# Reading a nanobody's interface with a Bacillota resolvase

The surface this nanobody covers belongs to a resolvase protein from Bacillota, possibly a single domain of it. An exposed stretch of strand runs beside a helix, with phenylalanines in the middle and charged side chains around the rim. All the structures and binding effects here are computed predictions, and none has been measured.

Target sequence: MSSVKFGYMRVSTFDQNLDRQEQQLKEVGCEQIFYEKITGTKRDRPELNRMLEFLRPGDTVIVTDLTRLSCSTKDLLEITELIATKGAHLQSLKES

Starting nanobody: EVQLVESGGGLVQAGGSLRLSCVASGIDISTSAMAWYRQPPGNERDWVATIVRGTTRYADSVKGRFTVSRDNAKNTLYLQMNSLEPEDTATYYCWDNRNLIWGQGTLVTVSS

In silico complex, binder last:
Amino acid sequence: MSSVKFGYMRVSTFDQNLDRQEQQLKEVGCEQIFYEKITGTKRDRPELNRMLEFLRPGDTVIVTDLTRLSCSTKDLLEITELIATKGAHLQSLKES
Amino acid sequence: EVQLVESGGGLVQAGGSLRLSCVASGIDISTSAMAWYRQPPGNERDWVATIVRGTTRYADSVKGRFTVSRDNAKNTLYLQMNSLEPEDTATYYCWDNRNLIWGQGTLVTVSS
């Protein structure tokens, strides 16, 4: 069974660290990277939802820091629970 | 020198079919998560389909009518589009989630 490391990036129009996030995720072995550019409402994250639909047991979701997933504690807990329900793991490079 | 090039677009009558190709050069897409997006005239780019490890997912608006496949020997991603509707009119783009690159697009026009 081949597990996959999925990187997830979220950037705003003001965030100039896109290349740095990409480089960090590549360095830890992310094979596929999904990203969201913040436009309109910040609650709509179609790329995150799409990535989560492909998760299999043993996969890992990697972000550079947890704020890339959400700034809301409630939303972050929901995302973390969904990842765990799929048998996958969440890793944050800053918080780990 | 690294690029994705879409082709196969054109004018087609409603109910017809087209097959789009996305040929990669300078990179190997055989292990990449790959996607198709489309941009209708005057609108934002919308997700169409994604393939990861051979599992495919489709937007609700195209499910049952469109099929993604790839030919690793030709380093090519395909989108088979059947039962085309005027609402499918758009420029179609290929996306590589591993290398984070877009193709240049191929225009599909579906006439009624």

Numbering runs sequentially along each chain, with no antibody scheme. The binder's CDR1 and CDR3 meet the target strand around Gln32 and Ile33, while CDR2 covers the target's Phe6 and Phe54. Each trial makes substitutions in the current lead, initially the starting nanobody, and is compared with it.

Trial 1. Computed against the current lead, Leu100 to His is strongly negative for binding. This CDR3 leucine rests against the target's Glu22 and Ile33, and the variant has no reliable pose. A polar ring is probably a poor partner for the isoleucine.

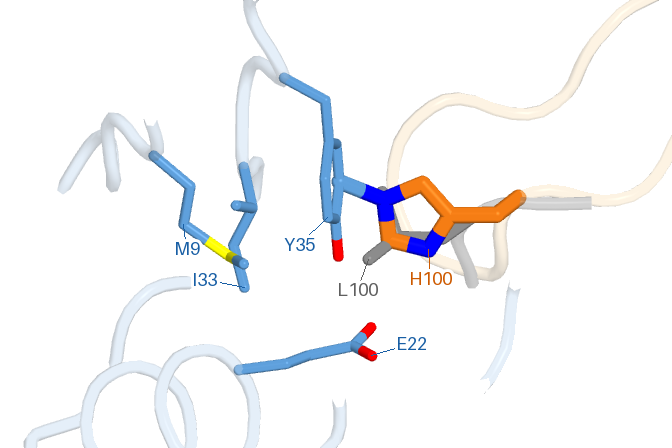
Leu100 to His near target Met9, Glu22, Ile33 and Tyr35, with the old side chain gray, the new one orange and target residues blue. Only one of the repeated predictions is pictured each time, with dashes for its possible hydrogen bonds; some don't hold up in repeat predictions, and the text doesn't count them.

Trial 2. The predicted effect of Arg57 to Asn is much weaker binding. The CDR2 arginine forms a salt bridge with target Glu53 and lies against Phe54. Short, polar asparagine plausibly replaces neither contact, and the model cannot place the variant with confidence.

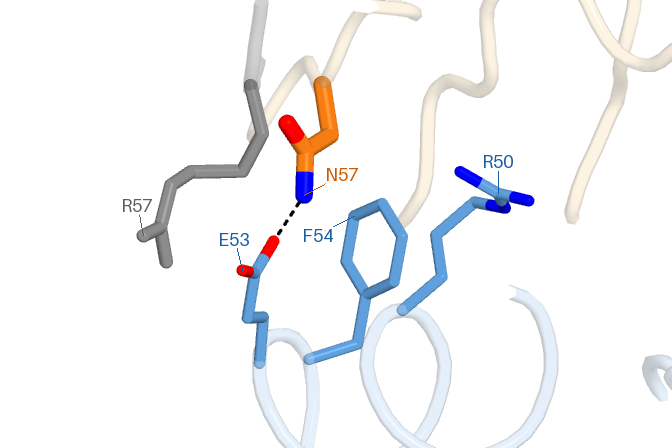
Arg57 to Asn beside target Arg50, Glu53 and Phe54.

Trial 3. Changing Asn99 to Thr badly hurts predicted binding. This CDR3 asparagine only grazes target Lys26, so the contacts do not explain why the docking becomes uncertain.

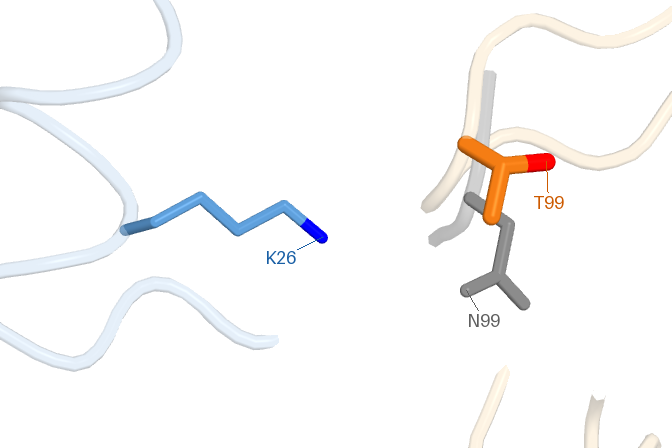
Asn99 to Thr with target Lys26.

Trial 4. If we introduce Arg53 to Leu, Arg57 to Tyr and Asn97 to Thr, we expect far looser binding. No dependable pose emerges. Both arginines give up salt bridges, to target Asp59 and Glu53 respectively, and the replaced asparagine had hydrogen-bonded to the target's Ile33 backbone. Any of the three could be responsible.

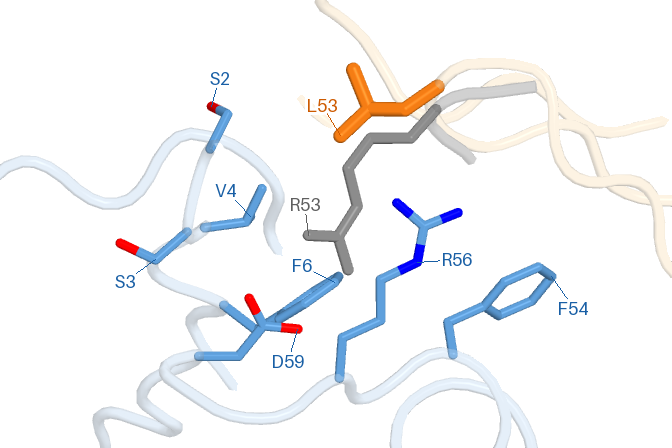
Arg53 to Leu among target Val4, Phe54, Arg56 and Asp59.

Trial 5. Together, Val52 to Leu, Arg53 to Ile and Trp95 to Val compute as strongly negative for binding. In the lead, Val52 touches target Phe6 and Phe54, Arg53 pairs with Asp59, and Trp95 leans on Tyr35. Reshaping so many contacts at once leaves no trustworthy pose and no single culprit.

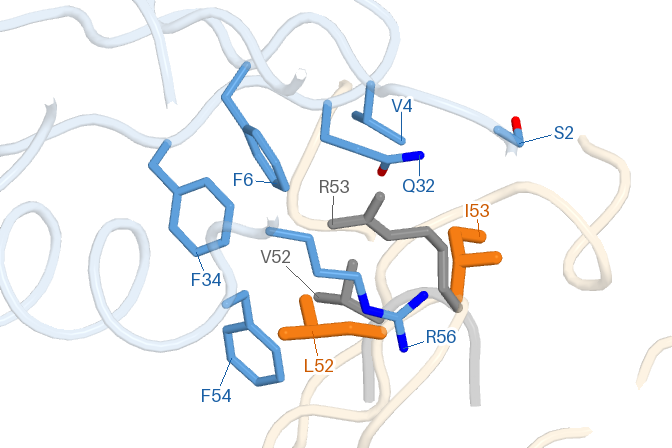
Arg53 to Ile and Val52 to Leu near target Val4, Phe6, Phe54 and Arg56.

Trial 6. With Arg53 to Asp alone, binding is predicted to get much weaker. The arginine sits near the target's like-charged Arg56, but it also packs against that residue and Val4, hydrogen-bonds to the Phe54 backbone and pairs with Asp59. Aspartate would bring less reach and a charge that repels Asp59, which may explain the unresolved pose.

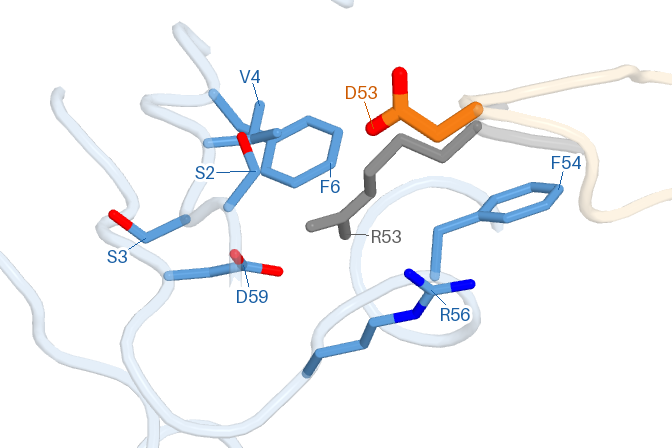
Arg53 to Asp among target Val4, Phe54, Arg56 and Asp59.

Trial 7. The Ala33 to Trp change is predicted to hurt binding severely. This CDR1 alanine sits against target Gln32 and hydrogen-bonds to it through its backbone. The variant finds no convincing pose, perhaps because an indole ring is too bulky here.

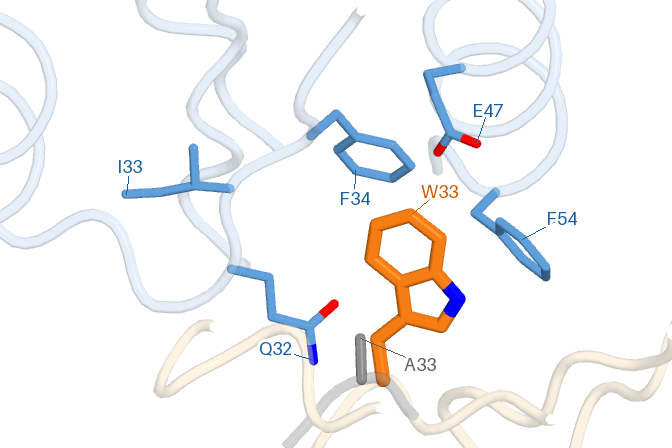
Ala33 to Trp near target Gln32, Ile33 and Phe34.

Trial 8. If we combine Arg53 to Asp, Asn99 to His and Leu100 to Phe, the model predicts far looser binding. The pose is again uncertain. Asp53 is already damaging alone, so we learn little about histidine near target Lys26 or phenylalanine against target Ile33.

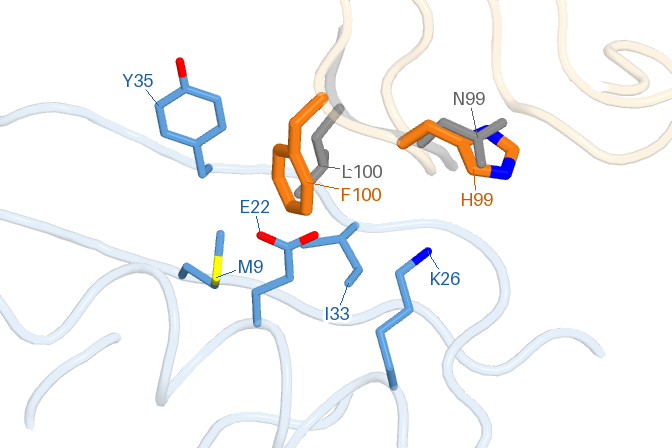
Leu100 to Phe and Asn99 to His near target Glu22, Lys26 and Ile33.

Trial 9. Arg53 to Thr, computed against the lead, is strongly negative for binding. Threonine cannot be repelled by target Asp59 as aspartate would be, yet it too gives no reliable pose. That suggests arginine's own reach and positive charge matter.

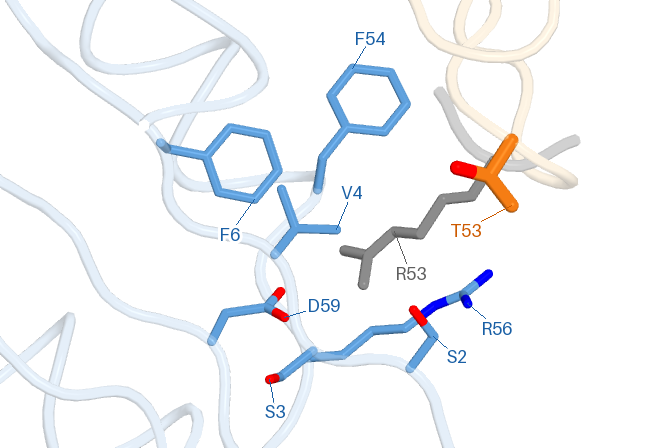
Arg53 to Thr among target Val4, Phe54, Arg56 and Asp59.

Trial 10. The expected effect of Ser32 to Glu is much weaker binding. The CDR1 serine only brushes target Gln32, so its contacts offer little explanation for why the variant cannot be placed.

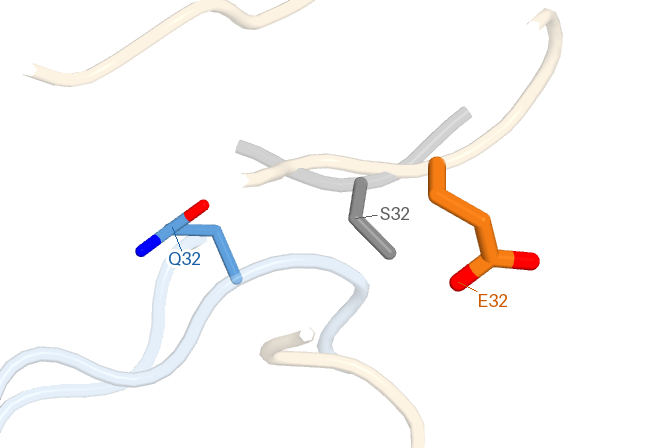
Ser32 to Glu with target Gln32.

Trial 11. The Ala33 to Ile change helps predicted binding, and this design becomes the current lead. Isoleucine gives up the backbone hydrogen bond to target Gln32 but packs on both Gln32 and Phe34, and the pose shifts. Binder Val52 gains those same partners, while Arg53 picks up Gln32, leaves Val4 and the Phe54 backbone, and moves away from Arg56's charge. Added nonpolar contact may be the benefit, though much else moves.

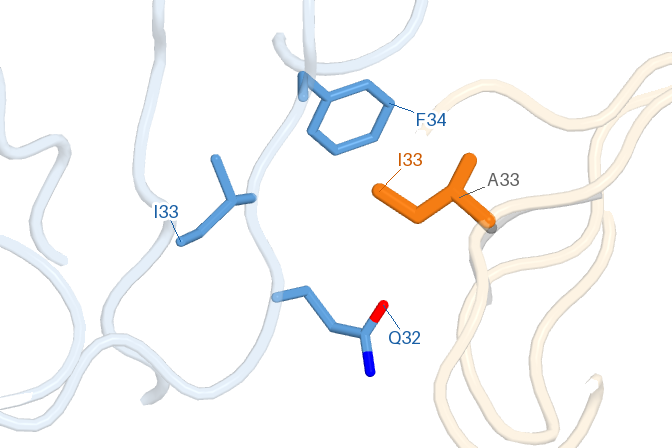
Ala33 to Ile beside target Gln32, Ile33 and Phe34.

Trial 12. If we introduce Arg57 to Leu, Asn97 to Phe and Asn99 to Val, we expect tighter binding, and all three carry forward. In the previous lead, Arg57 has no salt bridge and sits near the target's positive Arg56. Leucine keeps the packing on Glu53 and Phe54 without that charge. Phe97 trades hydrogen bonds to target Tyr35 and Glu47 for packing along Gln32, Ile33 and Phe34, plus a backbone bond to Ile33. Position 99 has no lasting contact before or after. The pose shifts again, and binder Thr31 and Ile33 regain backbone bonds to Gln32. The gain belongs to the set as a whole.

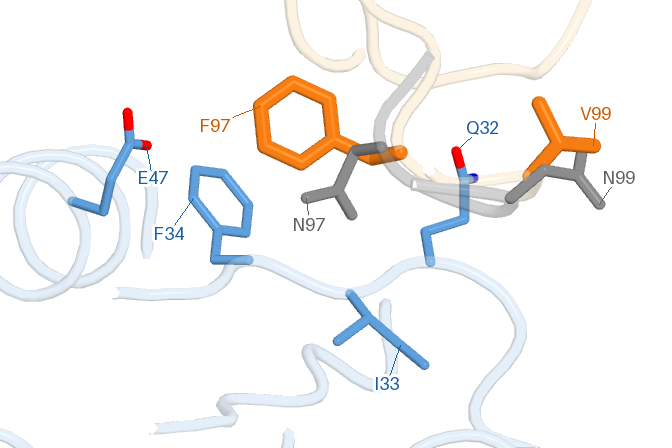
Asn97 to Phe and Asn99 to Val near target Gln32, Ile33, Phe34 and Glu47.

Trial 13. Computed against this new lead, Thr55 to His is strongly negative for binding. Both side chains hydrogen-bond to target Arg56, but only threonine packs on Phe54. Losing that fit may be the cost.

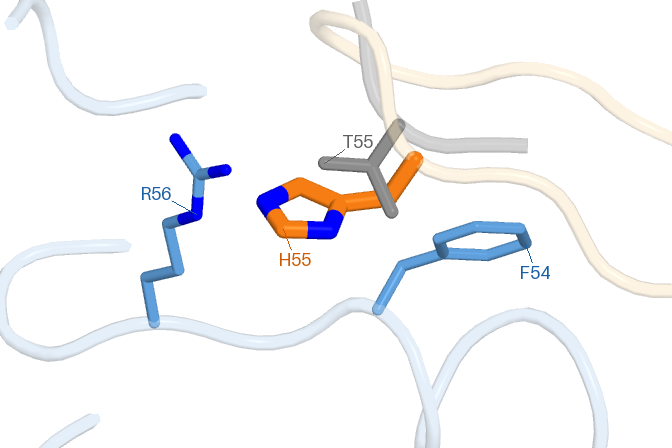
Thr55 to His beside target Phe54 and Arg56.

Trial 14. Together, Thr55 to Trp, Leu57 to Val and Arg98 to His are predicted to give much weaker binding. Trp55 packs on target Phe54 and Arg56 but lacks the hydrogen bond, and the shorter Val57 no longer reaches Glu53. His98 exchanges contacts with target Lys26 and Gln32 for a bond to the Glu31 backbone. Binder Thr31, Val52 and Phe97 also lose contacts, so the damage looks widespread.

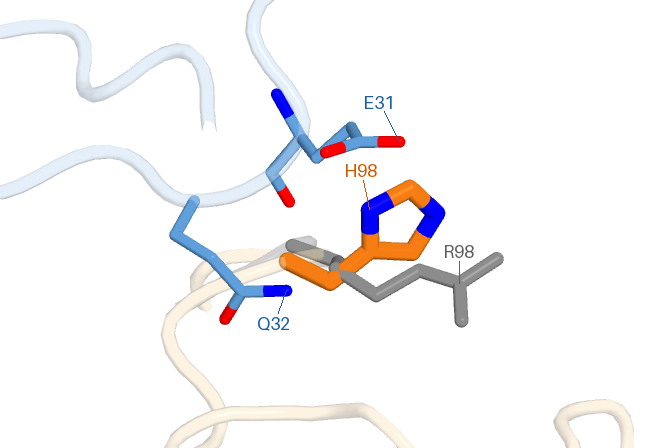
Arg98 to His near target Glu31 and Gln32.

Trial 15. Changing Ser32 to Arg, Ile33 to Leu and Phe97 to Leu greatly hurts predicted binding. The binder's Ile33 and Phe97 both press on target Gln32 and Phe34, and the variant has no dependable pose. The leucines may fit poorly, but the larger residue at 32 is equally suspect.

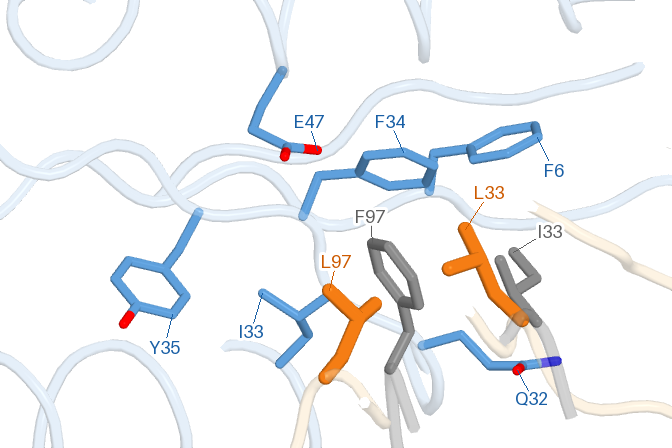
Phe97 to Leu and Ile33 to Leu near target Phe6, Gln32, Ile33 and Phe34.

Trial 16. If we introduce Ser32 to Met, the model predicts far looser binding. As with glutamate, the docking becomes uncertain. Serine's faint contact with target Gln32 cannot account for this, though the loop may need a small residue here.

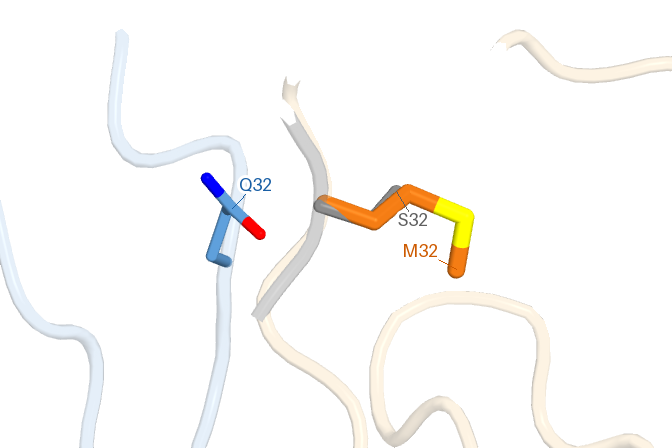
Ser32 to Met with target Gln32.

Trial 17. Ile33 to Ala computes as positive for binding and becomes the current lead. Alanine keeps its packing and backbone bond with target Gln32 but lets go of Phe6 and Phe34. Binder Phe97 and Arg98 also shed contacts, so the contacts alone do not explain the gain. Possibly, with Phe97 now covering target Phe34, the bulk that helped in trial 11 only crowds the site.

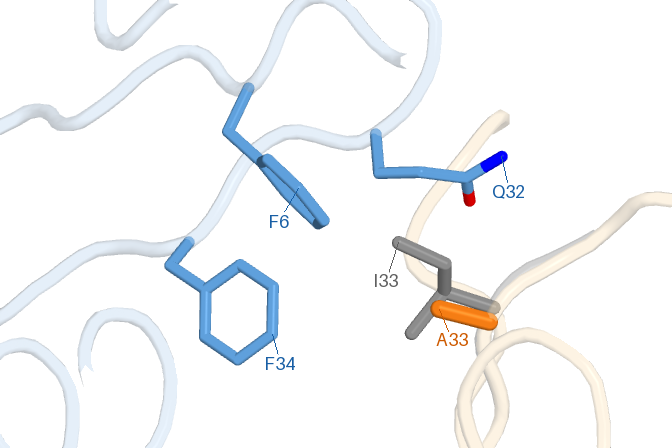
Ile33 to Ala near target Phe6, Gln32 and Phe34.

The best design overall is the one from trial 17. It keeps Arg57 to Leu, Asn97 to Phe and Asn99 to Val, with position 33 back at alanine. It has a confidently modelled interface and is predicted to bind far better than the start.

Final nanobody: EVQLVESGGGLVQAGGSLRLSCVASGIDISTSAMAWYRQPPGNERDWVATIVRGTTLYADSVKGRFTVSRDNAKNTLYLQMNSLEPEDTATYYCWDFRVLIWGQGTLVTVSS

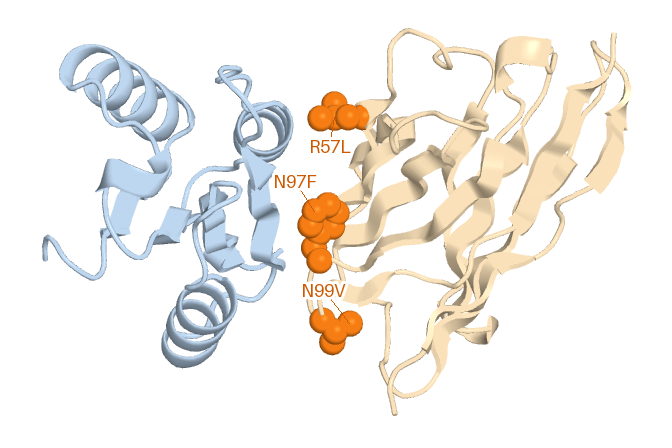
The final complex, with the target pale blue, the binder pale orange and side chains that differ from the start as orange spheres.

So what does this target want? Along its exposed strand, the predictions favor backbone hydrogen bonds, from binder Thr31 and Ala33 to Gln32 and from Phe97 to Ile33. They favor nonpolar cover too: Phe97 over target Phe34, Leu100 against Ile33, and Val52, Thr55 and Leu57 around Phe54. Leu57 and Phe97 arrive together with Val99, so their separate worth is unknown. At the rim, a long, positive Arg53 reaches target Asp59. Binder Trp95 on Tyr35, Trp47 on Arg50 and Tyr37's hydrogen bond to Glu47 complete the main contacts, though none is tested alone.

The predictions argue against replacing binder Arg53, enlarging Ser32, or placing tryptophan at 33, histidine at 55 or 100, asparagine at 57 or threonine at 99. Position 33 depends on context: isoleucine is favored in the starting nanobody, and alanine once Leu57, Phe97 and Val99 are in place.